The target is a VOC family protein from Planctomycetia: MKKFAHYGAVSAEKKEGMFYLDSIKCWATDPSQDPNMIEYLYFEPDSPMIDLPVAKGGHIAYLVDDIDAKCADKKCFWPPMNVVPNIRIAFFTDENGVVTEYCQID

The starting binder is a nanobody (VHH): QVQLQESGGGLVQAGGSLRLSCAASGTFLFYATVGWYRQAPGKERELVAGINFNDRTKYADSVKSRFTISRDNAKNTVYLQMNSLKPEDTAVYYCAAKVGIYTRREYWGQGTQVTVSS

Folding the sequences together gives this model.
């Protein structure tokens, strides 16, 4: 299974209503409550992702049911890791240069 | 503000059918995990049917083959089709959803009464 989840956009500053993802030091909005299904992301200057492509431009995200298998043939710049206890995420740049996220909800 | 609104309840003769609706506002159910629960007087609330974010479904044994849960993303609504209704199905039916990819916050509707007469 691979299902569209959201578009991610980098924000220059924190926005009202953002929640904090401590593991990646990033403030995020909930795309399920955005009329265009956009996730806005503000990365703190010391985020482990700050120098990665996901912190510099937009990305497309998908829900997947086997993130380890789906990422096995990818060159992930962020390998499958928990962002919160029951959700793992991974990032790679696809063959067309599109920054892509896989997200597994357990 | 996230809100879930149930509808479609009512009084029905045994053997009849009803379709319950759970319409959401303030969030998309597109990738939510949604469940229908019921509670009869003097009984604990029980899961009747669930549909997860990848559209896999599960059912309580007591309703299997008679009830069907489905999702209509265009209408941001989850349905419970209830066929071959029995007096034992009489309960208040609640819709609950876990929304948000990361937060997985749970929201509940107010419930709709289903009464099955013999």
């Amino acid at each position: 299974m691979k299902k569209f989840a959201h578009y991610g956009a980098v924000s220059a500053e924190k926005k009202e209503g953002m929640f904090y993802l401590d593991s990646i030091k990033c403030w995020a909005t909930d795309p399920s409550q955005d009329p265009n299904m956009i996730e806005y992301l503000y990365f703190e200057p010391d985020s482990p992702m700050i120098d990665l492509p996901v912190a510099k431009g937009g990305h497309i995200a998908y829900l997947v049911d086997d993130i380890d298998a789906k990422c096995a043939d990818k060159k992930c710049f962020w390998p499958p890791m928990n962002v919160v206890p029951n959700i793992r995420i991974a990032f790679f740049t696809d063959e067309n240069g599109v920054v892509t996220e896989y997200c597994q909800i357990d | 503000q996230v809100q879930l609104q149930e509808s479609g309840g009512g009084l029905v003769q045994a053997g009849g059918s009803l379709r319950l609706s759970c319409a959401a506002s303030g969030t998309f159910l597109f990738y939510a995990t949604v469940g229908w629960y019921r509670q009869a007087p003097g009984k604990e609330r029980e899961l009747v049917a669930g549909i997860n974010f990848n559209d896999r479904t599960k059912y309580a044994d007591s309703v299997k083959s008679r009830f069907t849960i489905s999702r209509d993303n265009a209408k941001n609504t989850v349905y419970l089709q209830m066929n071959s209704l029995k007096p034992e199905d009489t309960a208040v039916y609640y819709c609950a959803a876990k929304v948000g990819i990361y937060t997985r916050r749970e929201y509940w509707g107010q419930g709709t009464q289903v009464t099955v007469s013999s």

The site combines hydrophobic strand residues, including target Phe19, Leu21, Leu63, Val83 and Ile105, with a short helix at Pro31 to Gln33. The binder's CDR1 lies against target Ser32 and Met37, CDR2 meets the target's N-terminus, and CDR3 reaches across the strands. Numbering is sequential along each chain, not an antibody scheme.

All structures and outcomes here are computed, so real binding may differ. Each trial alters the parent, the best design so far.

What happens with Phe53 to Tyr in CDR2, plus Tyr102 to Asn and Thr103 to Trp in CDR3?

Result: The variant is predicted to bind worse. In the parent, Phe53 rests on target Met1, Leu63 and Ile105, Tyr102 covers target Phe19, Leu21 and Val83, and Thr103 also meets Phe19. Losing the ring at 102 may matter, but the variant cannot be placed reliably.

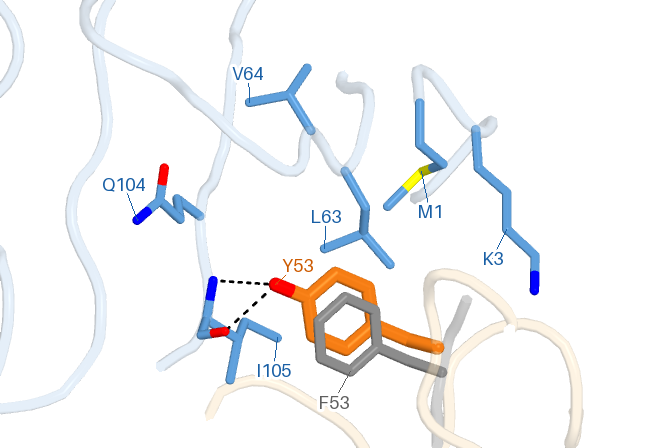
Phe53 to Tyr, with the old side chain gray, the new one orange, and target residues including Met1, Leu63 and Ile105 blue. Here and below, any dashes link polar atoms that lie close in one sampled model; some don't hold up in repeat predictions, and the text doesn't count them.

How about Gly26 to Thr in CDR1 with Gly100 to Asp in CDR3?

Result: The pair is predicted to be damaging. Gly26 only grazes target Gln33, as Gly100 does target Asp30 and Ser32. No dependable binding arrangement emerges, though a new carboxylate near Asp30 could be repelled.

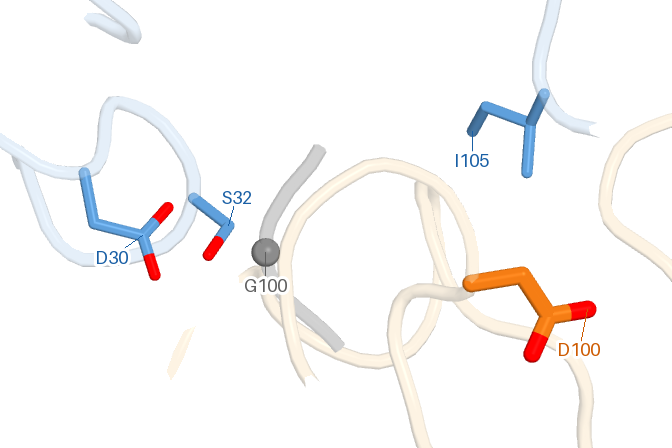
Gly100 to Asp, overlaid on the parent's pose, with target Asp30, Ser32 and Ile105.

What if Gly26 to Trp accompanies Tyr102 to Asn?

Result: Predicted binding is worse, and the binder's position is uncertain. A small, polar asparagine is probably a poor cover for the hydrophobic patch around target Leu21, but the bulky Trp26 could also be responsible.

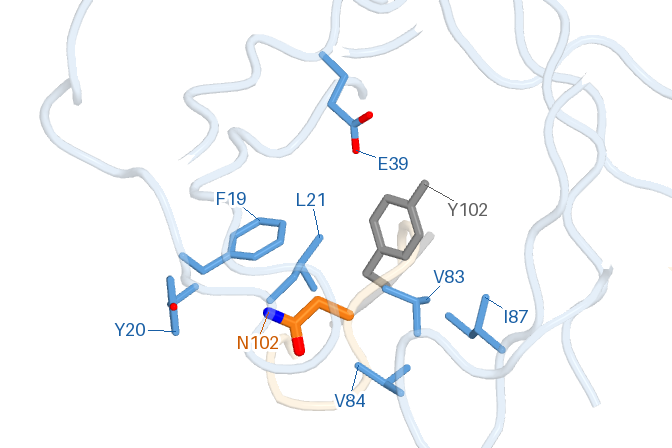
Tyr102 to Asn, with target Phe19, Leu21 and Val83.

What follows from Phe28 to Asp in CDR1 and Arg104 to Met in CDR3?

Result: These substitutions are predicted to destabilize the complex. Phe28 lies against target Ser32, Pro35 and Met37, and Arg104 against target Ile87 and Ile105. Aspartate may suit that largely nonpolar surface poorly, although the new contacts cannot be trusted.

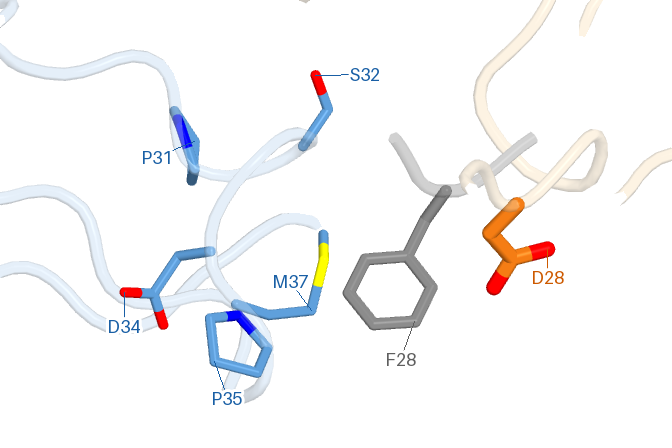
Phe28 to Asp, with target Ser32, Pro35 and Met37.

How does CDR3 respond to Gly100 to Pro and Arg104 to Leu?

Result: This design is predicted to bind worse, with no clear placement on the target. Proline may restrict the loop where glycine passes target Asp30, while leucine shortens the side chain that reaches target Ile87.

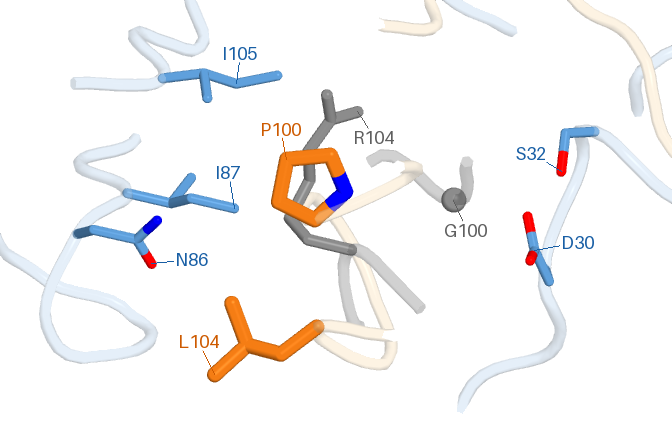
Gly100 to Pro and Arg104 to Leu, overlaid on the parent's pose, with target Asp30, Ile87 and Ile105.

What about Phe28 to Lys with Phe53 to Trp?

Result: The combination is predicted to be advantageous and becomes the parent. Lys28 keeps the backbone hydrogen bond to target Ser32 and still lies on Pro35 and Met37, presumably through its long hydrocarbon stem. The larger Trp53 retains target Met1 and Leu63, leaves Ile105, and spreads onto Lys3, Val64 and Asp65. That broader coverage may help, but neither substitution is tested alone.

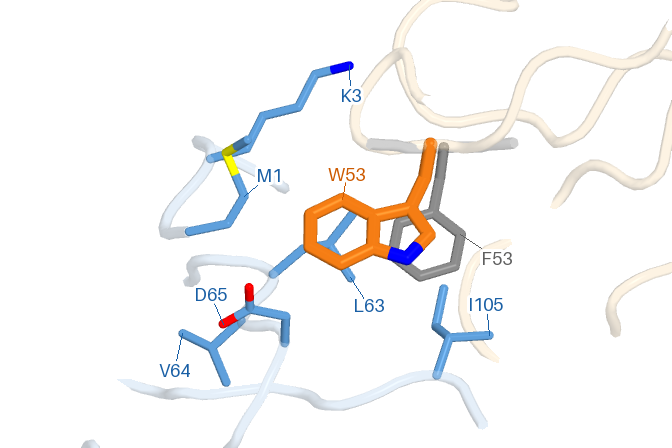
Phe53 to Trp, with target Met1, Lys3, Leu63, Val64 and Asp65.

What do Lys28 to Gly and Tyr31 to Gln in CDR1 do alongside Arg104 to Trp?

Result: They are predicted to be damaging. Positions 28 and 104 lose steady contact with the target. Where Tyr31 touches target Ala5, Ser32, Met37 and Leu63, glutamine packs only against Leu63 and hydrogen bonds to the Ala5 backbone. The new bond seems not to repay the lost packing.

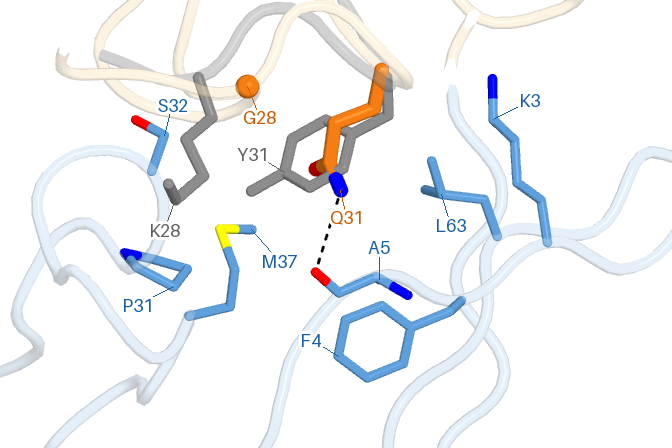
Tyr31 to Gln and Lys28 to Gly, with target Ala5, Ser32, Met37 and Leu63.

What comes of Phe30 to Val in CDR1 and Ile101 to Leu in CDR3?

Result: The variant is predicted to bind better, and both substitutions are carried forward. Val30 keeps target Met37 but gives up Phe4 and a backbone bond to Lys3. Position 101 shifts from target Leu63 and Cys103 to Ile105. Binder Tyr31 gains target Pro31 and a hydrogen bond to His6, which may outweigh the hydrogen bonds that binder Tyr102 loses.

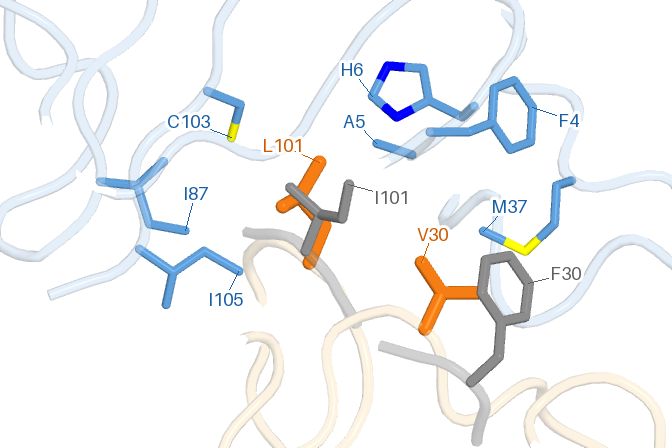
Ile101 to Leu and Phe30 to Val, with target Phe4, Met37, Cys103 and Ile105.

How do Gly100 to Asn and Leu101 to His fare?

Result: Binding is predicted to be far worse. Asn100 gains packing on target Phe19 and Asp30, and His101 keeps target Ile105, so local contacts do not explain the drop. The cost may lie with binder Tyr31, which loses target His6, Pro31 and Ser32.

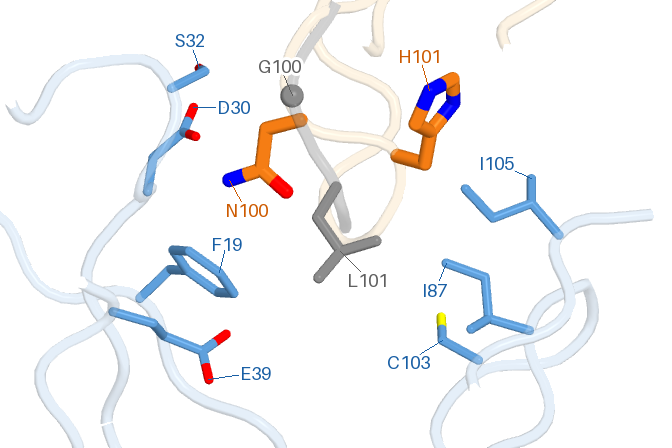
Leu101 to His and Gly100 to Asn, with target Phe19, Asp30 and Ile105.

What if Arg56 to Tyr in CDR2 joins Leu101 to Val?

Result: The pair is predicted to destabilize the complex. Either residue at 56 merely brushes target Asp65. The shorter Val101 meets target Pro31 instead of Ile105, perhaps seating the loop less well, even though binder Tyr102 regains a hydrogen bond to target Glu39.

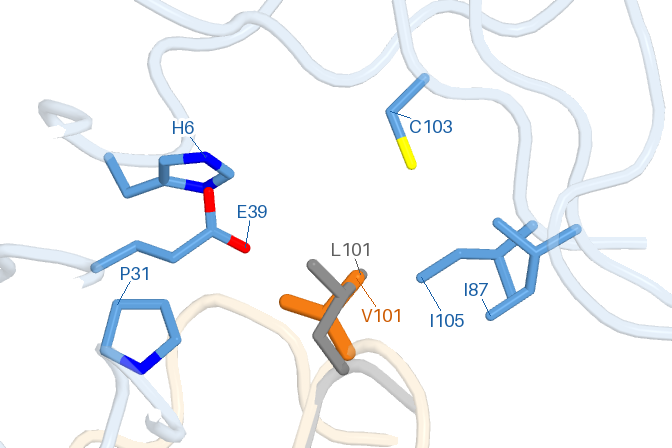
Leu101 to Val, with target Pro31 and Ile105.

What is the effect of Tyr31 to Glu with Gly100 to Arg?

Result: It is predicted to be severely damaging, and the modelled complex is unreliable. Glutamate puts a charge where a ring lies among target Ala5, Met37, Leu63 and Ile105, and arginine may crowd the loop near target Asp30. Either could account for the loss.

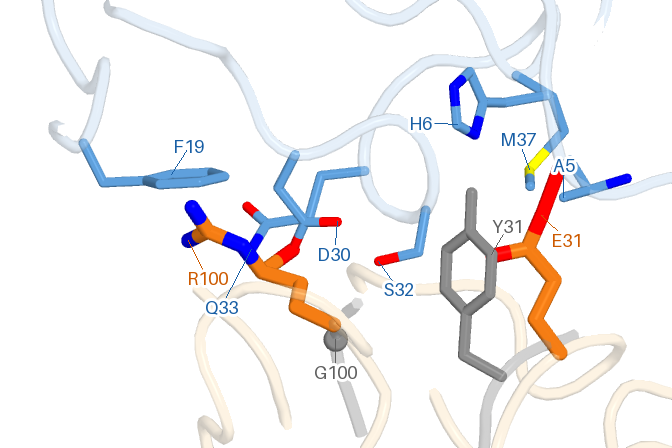
Tyr31 to Glu and Gly100 to Arg, with target Ala5, His6, Asp30 and Met37.

What about Asn54 to Asp in CDR2, with Gly100 to Ser and Leu101 to Ile?

Result: The set is predicted to be tolerated, with about the same binding, so the parent stays. Ser100 adds a hydrogen bond to target Asp30. This may offset looser contact between Asp54 and target Met1, Ile101 and target Ile105, and binder Tyr102 and its hydrophobic patch.

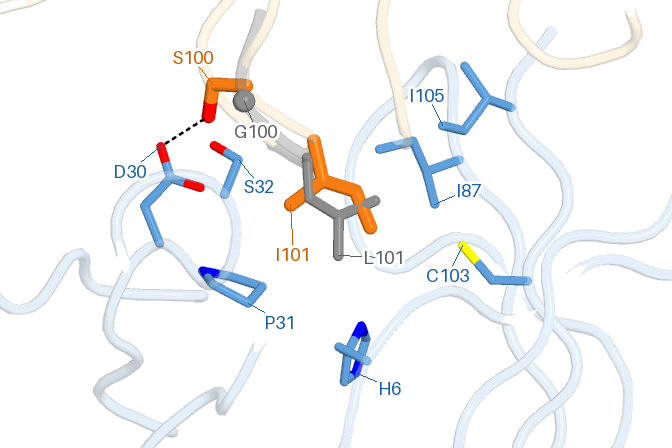
Leu101 to Ile and Gly100 to Ser, with target Asp30, Pro31 and Ile105.

What happens with Asn52 to Lys in CDR2 and Tyr102 to Trp?

Result: Together they are predicted to stabilize the complex, giving a new parent. Position 52 has no lasting contact before or after. Trp102 keeps target Phe19, Leu21, Val83 and Ile87 and hydrogen bonds to Glu39, as suits a broad ring system with an NH donor. The binder backbone at 101 to 103 also gains bonds to target Asp30, suggesting a better seated loop.

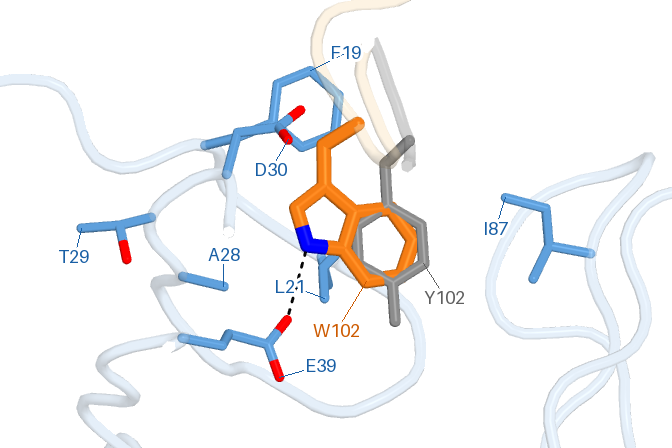
Tyr102 to Trp, with target Phe19, Leu21, Asp30 and Glu39.

How about Tyr31 to Arg with Leu101 to Gly?

Result: This variant is predicted to bind far worse. Arg31 touches target Ala5, Met37 and Leu63 but lacks the tyrosine's bond to His6. Gly101 gives up packing on target Pro31 and Ile105 and the backbone bond to Asp30. Both loops appear to lose their grip on the same region.

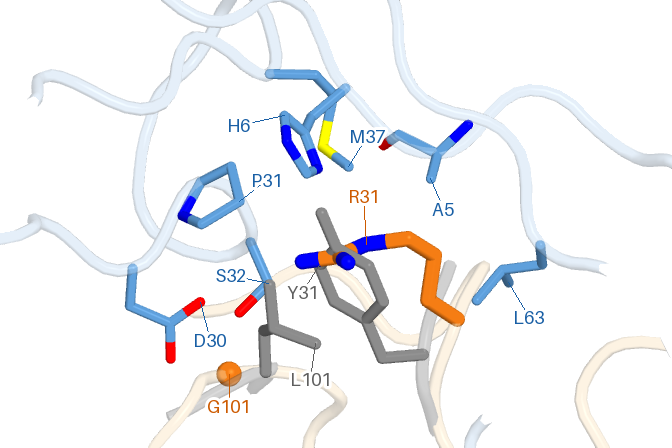
Tyr31 to Arg and Leu101 to Gly, with target His6, Asp30, Pro31 and Met37.

What follows from Lys28 to Arg, Leu101 to Gln and Arg104 to Tyr?

Result: Worse binding is predicted. Positions 28 and 101 keep their backbone bonds, but Arg28 loses packing on target Ser32 and Pro35, and Gln101 on target Pro31 and Ile105. A new hydrogen bond from Tyr104 to target Asn86 apparently does not compensate.

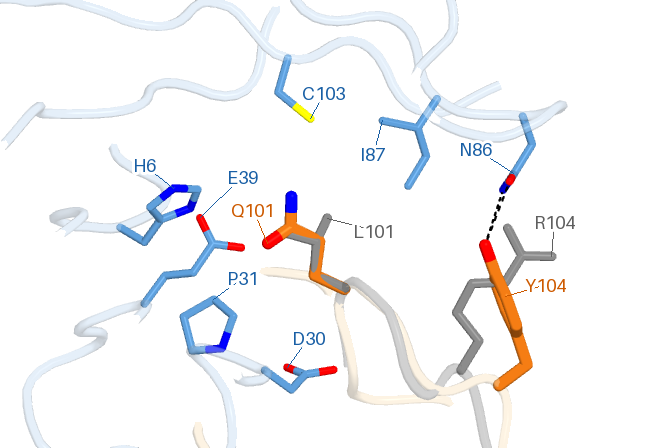
Leu101 to Gln and Arg104 to Tyr, with target Asp30, Pro31 and Asn86.

What does Asp55 to Gly in CDR2 do with Val99 to Gly and Thr103 to Ser in CDR3?

Result: The substitutions are predicted to be advantageous and are kept. Ser103 retains the backbone bond to target Asp30 but trades threonine's other contacts there for packing on target Phe19. Gly55 loses a salt bridge to target Lys3, and position 99 has no steady contact either way. The contacts alone do not explain the gain.

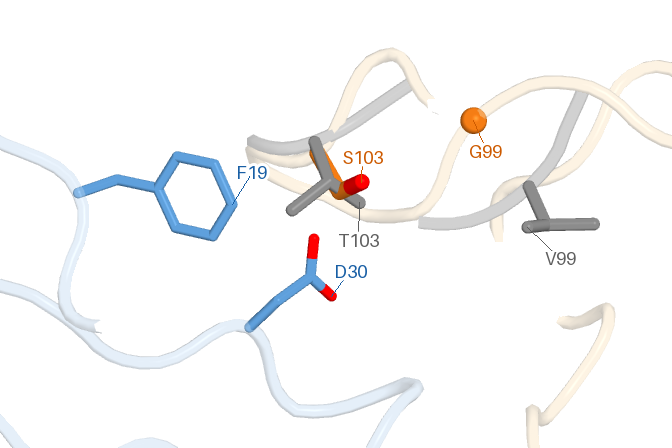
Thr103 to Ser and Val99 to Gly, with target Phe19 and Asp30.

The best design carries Lys28, Val30, Lys52, Trp53, Gly55, Gly99, Leu101, Trp102 and Ser103, and is predicted to bind far better than the start: QVQLQESGGGLVQAGGSLRLSCAASGTKLVYATVGWYRQAPGKERELVAGIKWNGRTKYADSVKSRFTISRDNAKNTVYLQMNSLKPEDTAVYYCAAKGGLWSRREYWGQGTQVTVSS

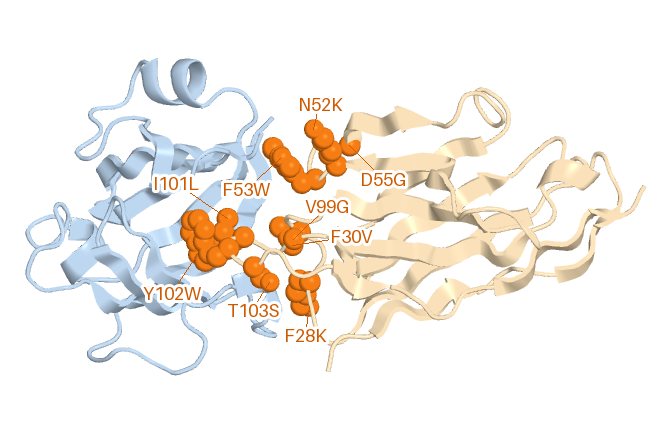
The final complex, with the target pale blue, the binder pale orange, and side chains that differ from the start as orange spheres.

So what does this target want? Since substitutions always come in groups, each preference is an inference. The predictions favor three aromatic anchors on the binder: Tyr31 against target Met37 and Leu63 with a bond to His6, Trp53 over target Met1 and Leu63 to Asp65, and Trp102 on the target's Phe19 and Leu21 patch with a bond to Glu39. Around them, they favor lysine at 28 along target Pro35 and Met37, leucine at 101 against target Pro31, small side chains at 100 and 103, and backbone hydrogen bonds to target Ser32 and Asp30.

They disfavor designs that remove the ring at 31 or 102, put anything larger than serine at 100, put a polar or shorter residue at 101, or replace Gly26 or Arg104. An added hydrogen bond is seldom predicted to pay when hydrophobic packing is lost with it.